# Antibody Fv variants against a bacterial single-stranded DNA-binding protein

Target, bacterial single-stranded DNA-binding protein: MSYIVRTGNLASTPELRQGEHGPYTYARVIVSDRIRQEDGSYADGPAVAYDVAVSGNQATNLVDAAQMGGNIRVTFAGRYRVTEYRGEQGSRIQHEVNADEVAVSLRGQTVRVITPSTSETGD

Starting Fv, with heavy and light chains each numbered sequentially: VH: QVQLVQSGAEVKKPGSSVKVSCKASGYTFDNYSINWVRQAPGQGLEYLGIIYPVVGYTNYNEKFKGRVTITADKSTSTAYMELSSLRSEDTAVYYCARSRGTGDGGTRLLDVWGQGTMVTVSS VL: DVVMTQSPLSLPVTLGQPASISCRSSQSVESWFGFTLLYWFQQRPGQSPRRLIYQVSNRDSGVPDRFSGSGSGTDFTLKISRVEAEDVGVYYCMQGFIPPYTFGQGTKLEIK

Modelled complex:
Amino acid sequence: MSYIVRTGNLASTPELRQGEHGPYTYARVIVSDRIRQEDGSYADGPAVAYDVAVSGNQATNLVDAAQMGGNIRVTFAGRYRVTEYRGEQGSRIQHEVNADEVAVSLRGQTVRVITPSTSETGD
Amino acid sequence: QVQLVQSGAEVKKPGSSVKVSCKASGYTFDNYSINWVRQAPGQGLEYLGIIYPVVGYTNYNEKFKGRVTITADKSTSTAYMELSSLRSEDTAVYYCARSRGTGDGGTRLLDVWGQGTMVTVSS
Amino acid sequence: DVVMTQSPLSLPVTLGQPASISCRSSQSVESWFGFTLLYWFQQRPGQSPRRLIYQVSNRDSGVPDRFSGSGSGTDFTLKISRVEAEDVGVYYCMQGFIPPYTFGQGTKLEIK
């Protein structure tokens, strides 16, 4: 079982779901690496989509952040599985991650941290 | 009410291009992907590709590589599919359909369809 | 590409009788998260496809309970417990796990 840490942008706003073990969500994160060119400049490499499962309070907070910010940039870390499907036109790869941690990236965006009060957390 | 309304029928000559529009209403356009599927007369369904409007991420069926381009305009909640270098075998009804991808565990994959756009390619 | 194979391709049925449509995938369409991304669509004559069943066995809102989906692994089934005249059309299975998403050939259901 591989472990991966990658940073990219949400493809769409994930939807919060409620399961037996609390809230959860699935997010598709689009990752592009910067590739150095011969002239010293950088260009985006191919986009890679990761399907990321998120549980608990992180799922709630990720969905809230995505609803407020739209196309937000996140870092995820977790257990990683690759499934390869081979066909006549080459291989297709599914990238699936069970996240231990999801964080809003500070690259290119400003983040305000909000600490819930006891009266606001009376849920 | 969730709706996808497509542009009208088109008659095209071989070698030309066609651009079909798909206007979404009744939901938050940015939260969903738009997918394109076609159906030749008397035949089954064939997937063309997808766009996530928020990030502009696209993924195309390799069968149509180089000929299909999918775009979206968030300000008008409209997706477009352009097919170039048209051939007689491209005569088909072209459908748009929405998904949330795996961002909701696949619950909303191709859950709402447009009415279809007939494209006829003839000399 | 994942190949989806339906059987039968033509299905004449007497009104009020059950109907069963088989779908086989050339490989697993189950995500690591445990979702089996297998879908059923109905296309009535002259209409757009309509989703009936998502994730093997879940009926969409507004779909009559005479429709049911089942299956596991690579073998899936759509059943109609009592066929009605409005059920005439073509039924497609689809996998939604590995792009490009792929459909079965379609099963044309007709009333005898």

All structures and effects on binding were computed, and none was tested experimentally.

## Step 1: heavy R100K, light F97S and light P99H

Heavy R100 in CDR-H3 formed a salt bridge with target E15 and a hydrogen bond to the T13 backbone. In CDR-L3, light F97 rested against target Q94 and E96, while light P99 grazed target R92 and Q94.

Predicted binding after these swaps deteriorated sharply, so the starting design remained the parent sequence. No reliable pose emerged, and the loss could not be assigned to any one swap.

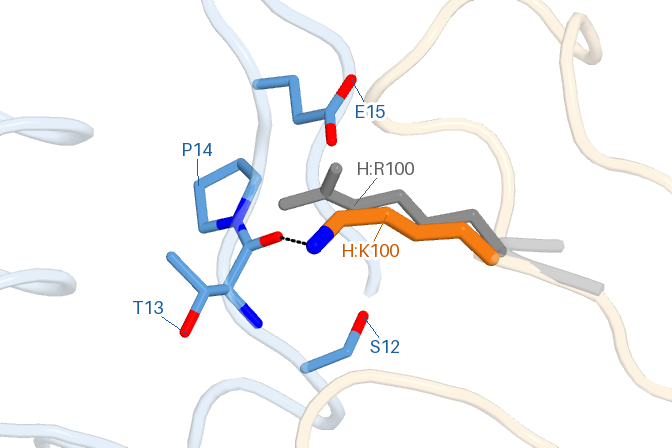
Heavy R100K near target S12, T13, P14 and E15, with the old side chain gray, the new one orange and target residues blue. These views use one predicted model apiece and draw its polar contacts as dashes; a bond that most other predictions lack is treated as absent in the text.

## Step 2: heavy Y52Q

Heavy Y52 in CDR-H2 lay against target A11 and R28 and hydrogen-bonded to the latter. The swap was computed to destabilize the complex greatly. The new contacts were uncertain, but glutamine probably could not replace the ring's broad packing surface.

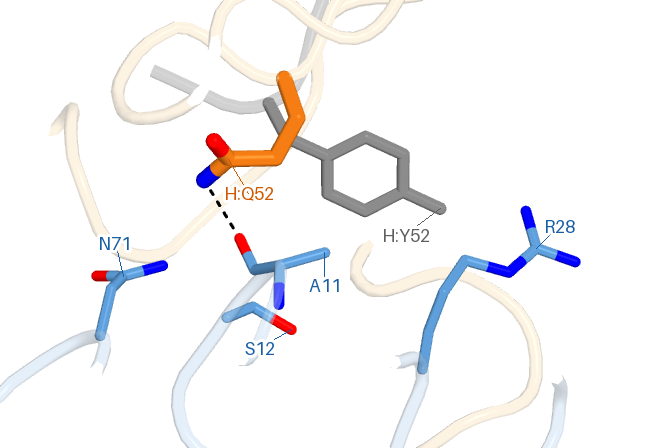
Heavy Y52Q with target A11, S12, R28 and N71.

## Step 3: light F33Y

Light F33 in CDR-L1 sat among target Y26, D51, A53, E96 and V97. The expectation from modeling was that tyrosine weakened binding severely. The variant had no dependable pose, though the added hydroxyl may have been hard to fit or bury here.

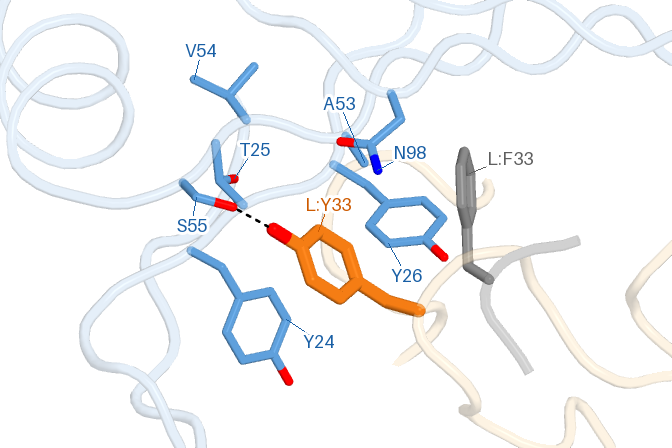
Light F33Y with target Y24, Y26, A53 and N98.

## Step 4: heavy V54H, heavy D104Q and light I98E

Heavy V54 in CDR-H2 touched target N71, and light I98 in CDR-L3 touched target Y85. Heavy D104 in CDR-H3 lay near the like charge of target E15, its backbone hydrogen-bonded to target R17.

For this variant, predicted binding strength shrank drastically. The Fv could not be placed with confidence. Making two hydrophobic contacts polar may have hurt, but the swaps were not separated.

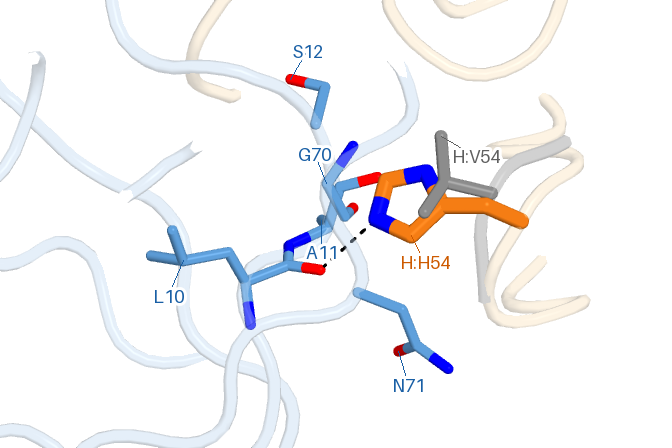
Heavy V54H with target A11, S12, G70 and N71.

## Step 5: light F33K

This swap replaced the light F33 ring that contacted target Y26, A53 and their neighbors. With lysine, the modeled interaction was strongly disfavored, and no clear pose formed. Together with the tyrosine result, this suggested a site suited to a wholly nonpolar side chain, despite the nearby target acids.

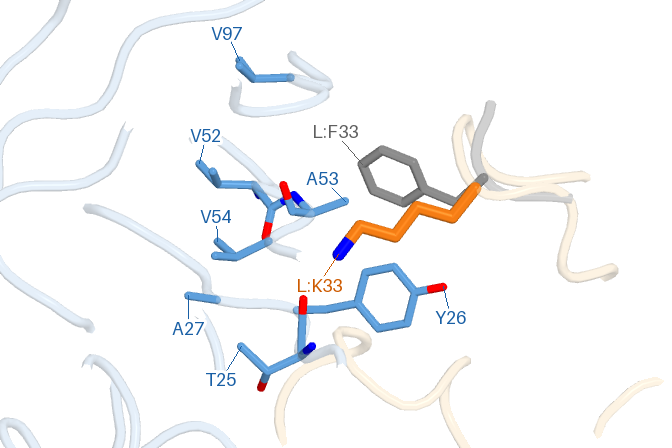
Light F33K, laid onto the parent's pose, with target Y26, V52, A53 and V97.

## Step 6: light P99A

Light P99 only brushed target R92 and Q94. With alanine there, the Fv was predicted to bind far worse, and its placement was uncertain. Such faint contacts did not explain the loss. Proline may have supported the shape of CDR-L3, with alanine offering nothing in exchange.

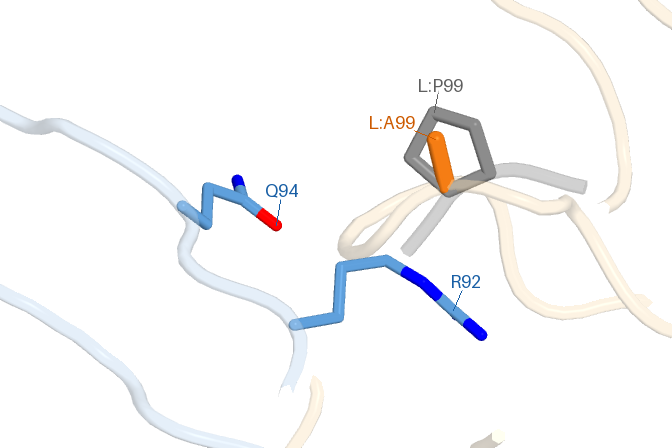
Light P99A with target R92 and Q94.

## Step 7: heavy Y52F, light S28G and light I98L

Heavy Y52 engaged target A11 and R28, light I98 met target Y85, and light S28 in CDR-L1 had no consistent contact. Computed binding after the swaps deteriorated steeply, leaving no trustworthy pose. The missing hydroxyl, a looser loop or leucine's different branching could each have contributed.

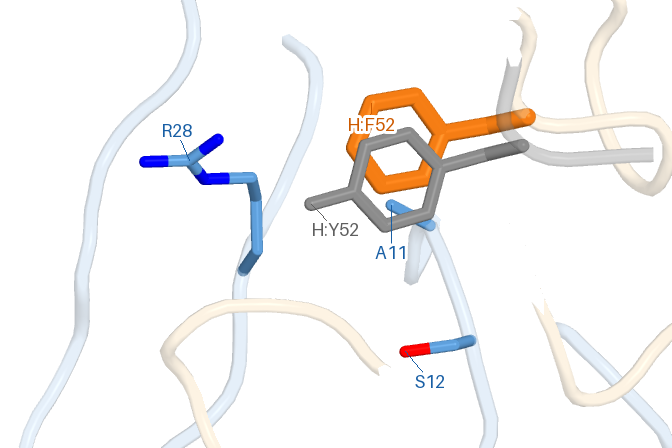
Heavy Y52F with target A11, S12 and R28.

## Step 8: light I98A

Light I98, which leaned on target Y85, was shortened to alanine. This heavily destabilized the modeled complex. Its geometry was unresolved, but a methyl group was probably too small to preserve the packing against the tyrosine.

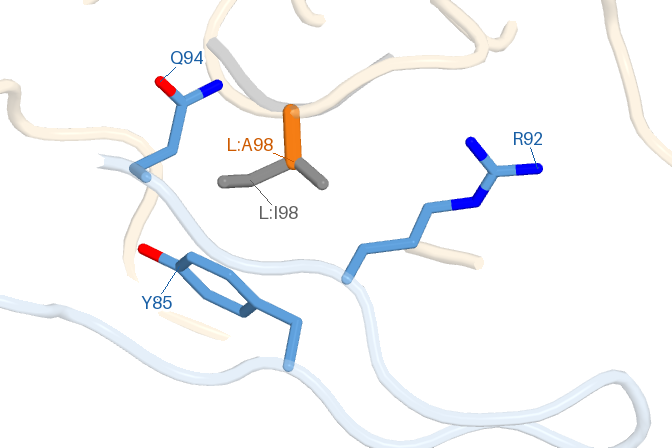
Light I98A, laid onto the parent's pose, with target Y85, R92 and Q94.

## Step 9: light W32K

Light W32 in CDR-L1 contacted target M1 and spanned the strand segments R79 to R81 and E96 to N98, with a backbone hydrogen bond to E96. The prediction was that lysine weakened binding greatly. No convincing pose remained, and a slender charged chain seemed unlikely to cover the same surface as the indole.

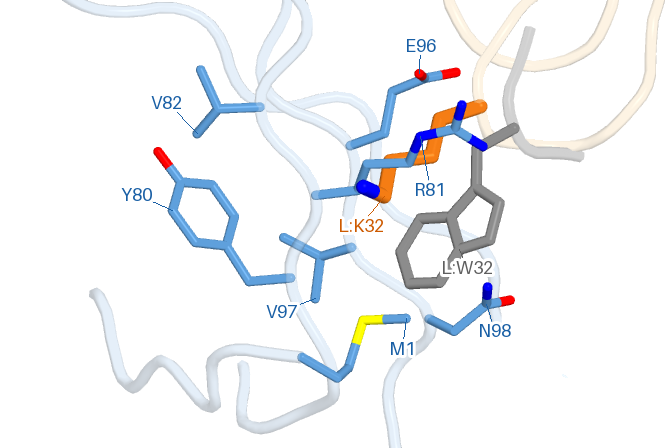
Light W32K, laid onto the parent's pose, with target M1, Y80, R81, E96 and N98.

## Step 10: heavy N31L

Heavy N31 in CDR-H1 hydrogen-bonded to target T13. For the leucine variant, computed binding strength shrank sharply. No firm contacts could be assigned, but leucine's side chain cannot hydrogen-bond and likely suited this polar loop poorly.

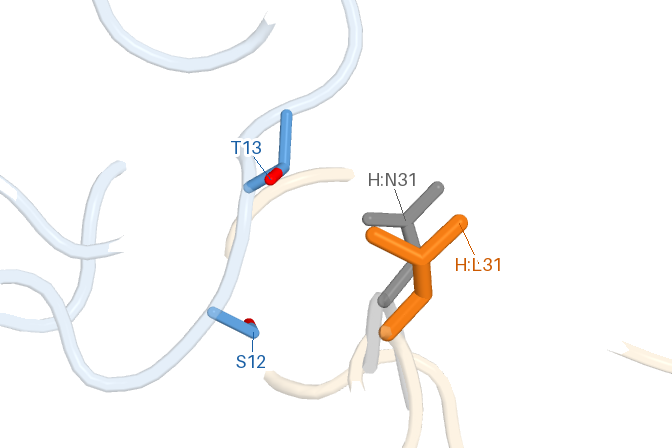
Heavy N31L with target S12 and T13.

## Step 11: heavy D104L

In the parent sequence, still the starting design, heavy D104 made a backbone hydrogen bond to target R17 and held its negative charge near target E15. With leucine, the modeled interaction was favored, and this variant became the parent sequence.

Heavy L104 settled against target Y26 and D51. Heavy N31 and R100 gained packing with target T13, and the heavy G101 backbone bonded to target S12. Heavy R108 lost its salt bridge to target E15, and light F33 left target D51. Relief of repulsion and the new packing plausibly outweighed those losses.

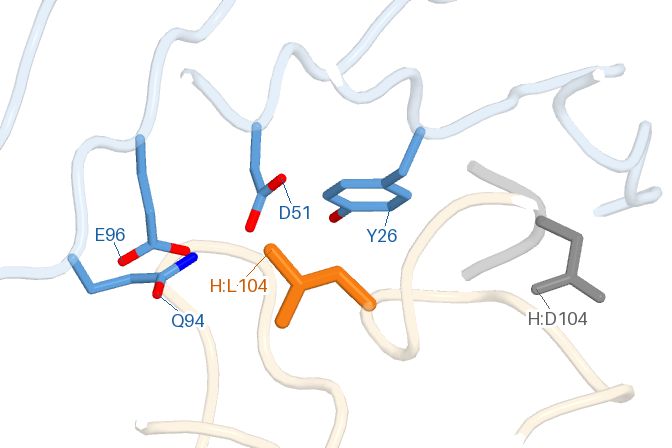
Heavy D104L, with the old binder laid onto the new pose, beside target Y26, D51, Q94 and E96.

## Step 12: heavy T102N, heavy L104T and light F97T

Heavy T102 in CDR-H3 touched target R28 and D51, heavy L104 touched target Y26 and D51, and light F97 touched target Q94. Once they were swapped, the Fv was expected to bind far worse than the parent sequence. It lacked a credible pose. Lost nonpolar surface was a possible cause, though no swap was isolated.

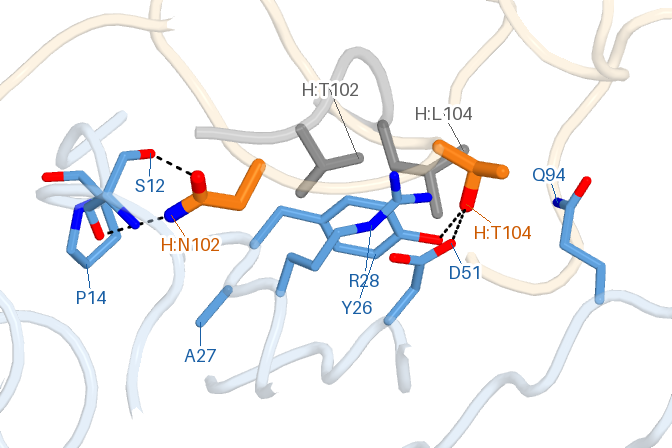
Heavy T102N and L104T with target Y26, R28, D51 and Q94.

## Step 13: heavy G101N

Heavy G101 in CDR-H3 hydrogen-bonded through its backbone to target S12. Predicted binding after the swap deteriorated, and glycine was retained.

Asparagine kept that bond, heavy L104 reached target E96, and heavy R108 regained its bridge to target E15. However, heavy N31 lost its packing with target T13, and heavy T107 lost a backbone hydrogen bond to target E15. This mixed exchange gave no clear explanation.

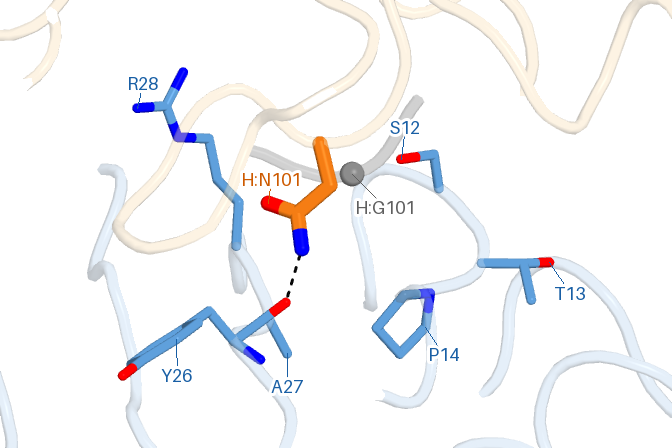
Heavy G101N with target S12, T13, P14, Y26 and R28.

## Step 14: heavy G103S

Heavy G103 in CDR-H3 had no lasting contact with the target. Serine was computed to stabilize the complex and joined heavy L104 in the parent sequence.

Heavy S103 hydrogen-bonded to target D51 and E96, and also to D51 through its backbone. Heavy E62, R100 and L104 gained packing with target R92, E15 and V52, respectively, while the contacts with target S12 and T13 gained in step 11 disappeared. A small hydroxyl donor probably suited this acidic patch.

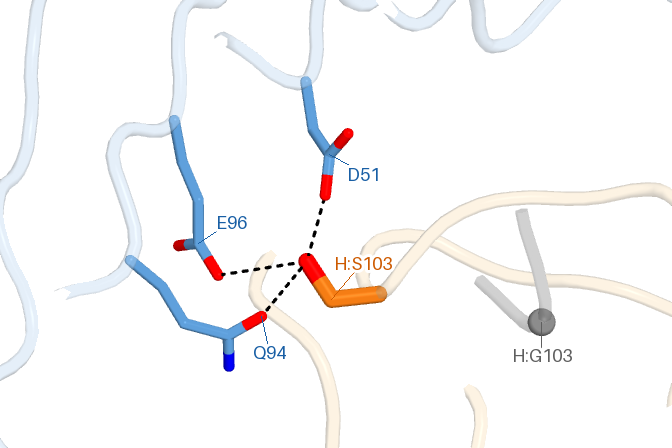
Heavy G103S, with the old binder laid onto the new pose, beside target D51, Q94 and E96.

## Step 15: heavy D30T

Heavy D30 in CDR-H1 skimmed target S12 and T13. The prediction was that threonine weakened binding substantially, so the parent sequence stood.

Heavy T30 hydrogen-bonded to the target G69 backbone, and heavy N31 and Y52 gained contacts with target T13 and S12, respectively. Packing was lost between heavy E62 and target R92, heavy R100 and target E15, and heavy T102 and target D51. In this background, the Fv may have shifted at the expense of CDR-H3.

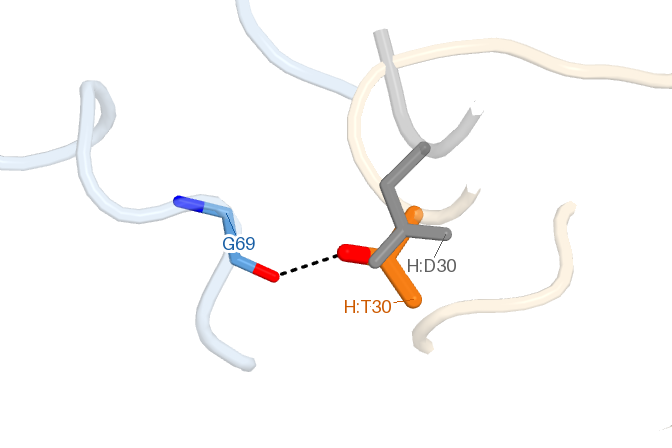
Heavy D30T with target G69.

## Step 16: heavy D30T, heavy T107D and light P99E

All three original residues made only glancing contacts: heavy D30 with target S12 and T13, heavy T107 in CDR-H3 with target E15 and R17, and light P99 with target R92 and Q94. For this variant, predicted binding strength grew, and the swaps were carried forward together.

Light E99 formed a salt bridge with target R28, and heavy D107 formed one with target R17 despite lying near E15. Heavy T30 stayed peripheral. Heavy V54 gained packing with target S12 and G70, and light V2 with target Y85, while heavy E62 left target R92. The salt bridges may have offset the loss of proline and any cost of heavy D30T, but no single swap could be credited.

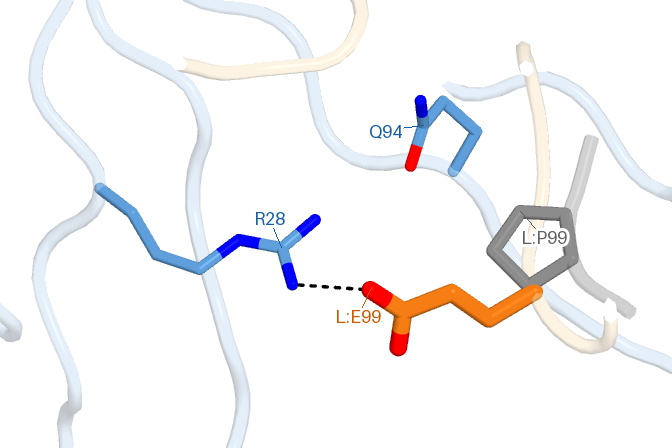
Light P99E with target R28 and Q94.

## The design with heavy D30T, G103S, D104L, T107D and light P99E

The step 16 variant ranked best overall, with a confidently modeled interface and far better predicted binding than the start.

Final sequence: VH: QVQLVQSGAEVKKPGSSVKVSCKASGYTFTNYSINWVRQAPGQGLEYLGIIYPVVGYTNYNEKFKGRVTITADKSTSTAYMELSSLRSEDTAVYYCARSRGTSLGGDRLLDVWGQGTMVTVSS VL: DVVMTQSPLSLPVTLGQPASISCRSSQSVESWFGFTLLYWFQQRPGQSPRRLIYQVSNRDSGVPDRFSGSGSGTDFTLKISRVEAEDVGVYYCMQGFIEPYTFGQGTKLEIK

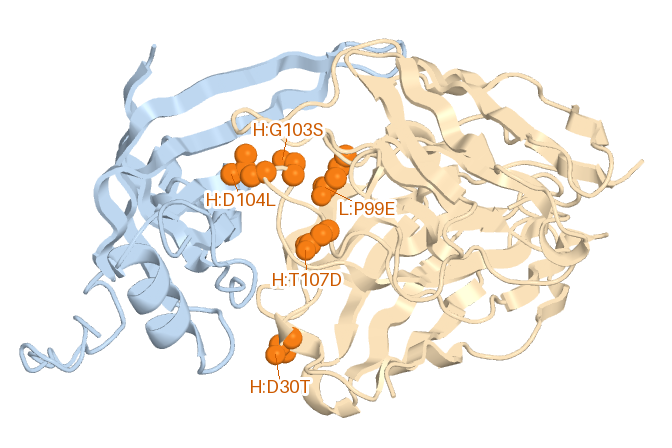
The whole final complex, with the target pale blue, the binder pale orange and side chains that differ from the start as orange spheres.

The predictions favored aromatic and aliphatic side chains across the target's strands. Light W32 covered target R79 to R81 and E96 to N98, light F33 met target A53, light F97 and I98 met target Y85, and heavy Y52 engaged target A11 and R28. Beside target Y26, heavy position 104 did better with leucine than with aspartate.

Around that packing, they favored matched polar partners, most clearly a small hydrogen-bond donor at heavy 103 beside target D51. The best design also set heavy R100 and R108 against target E15, and acids at heavy 107 and light 99 against target R17 and R28, although those acids were only tried in combination.

The predictions argued against polar groups at light 33, replacing the rings at light 32 or heavy 52 with flexible polar chains, and alanine at light 98 or 99. Leucine at heavy 31, asparagine at heavy 101 and heavy D30T on its own were also disfavored.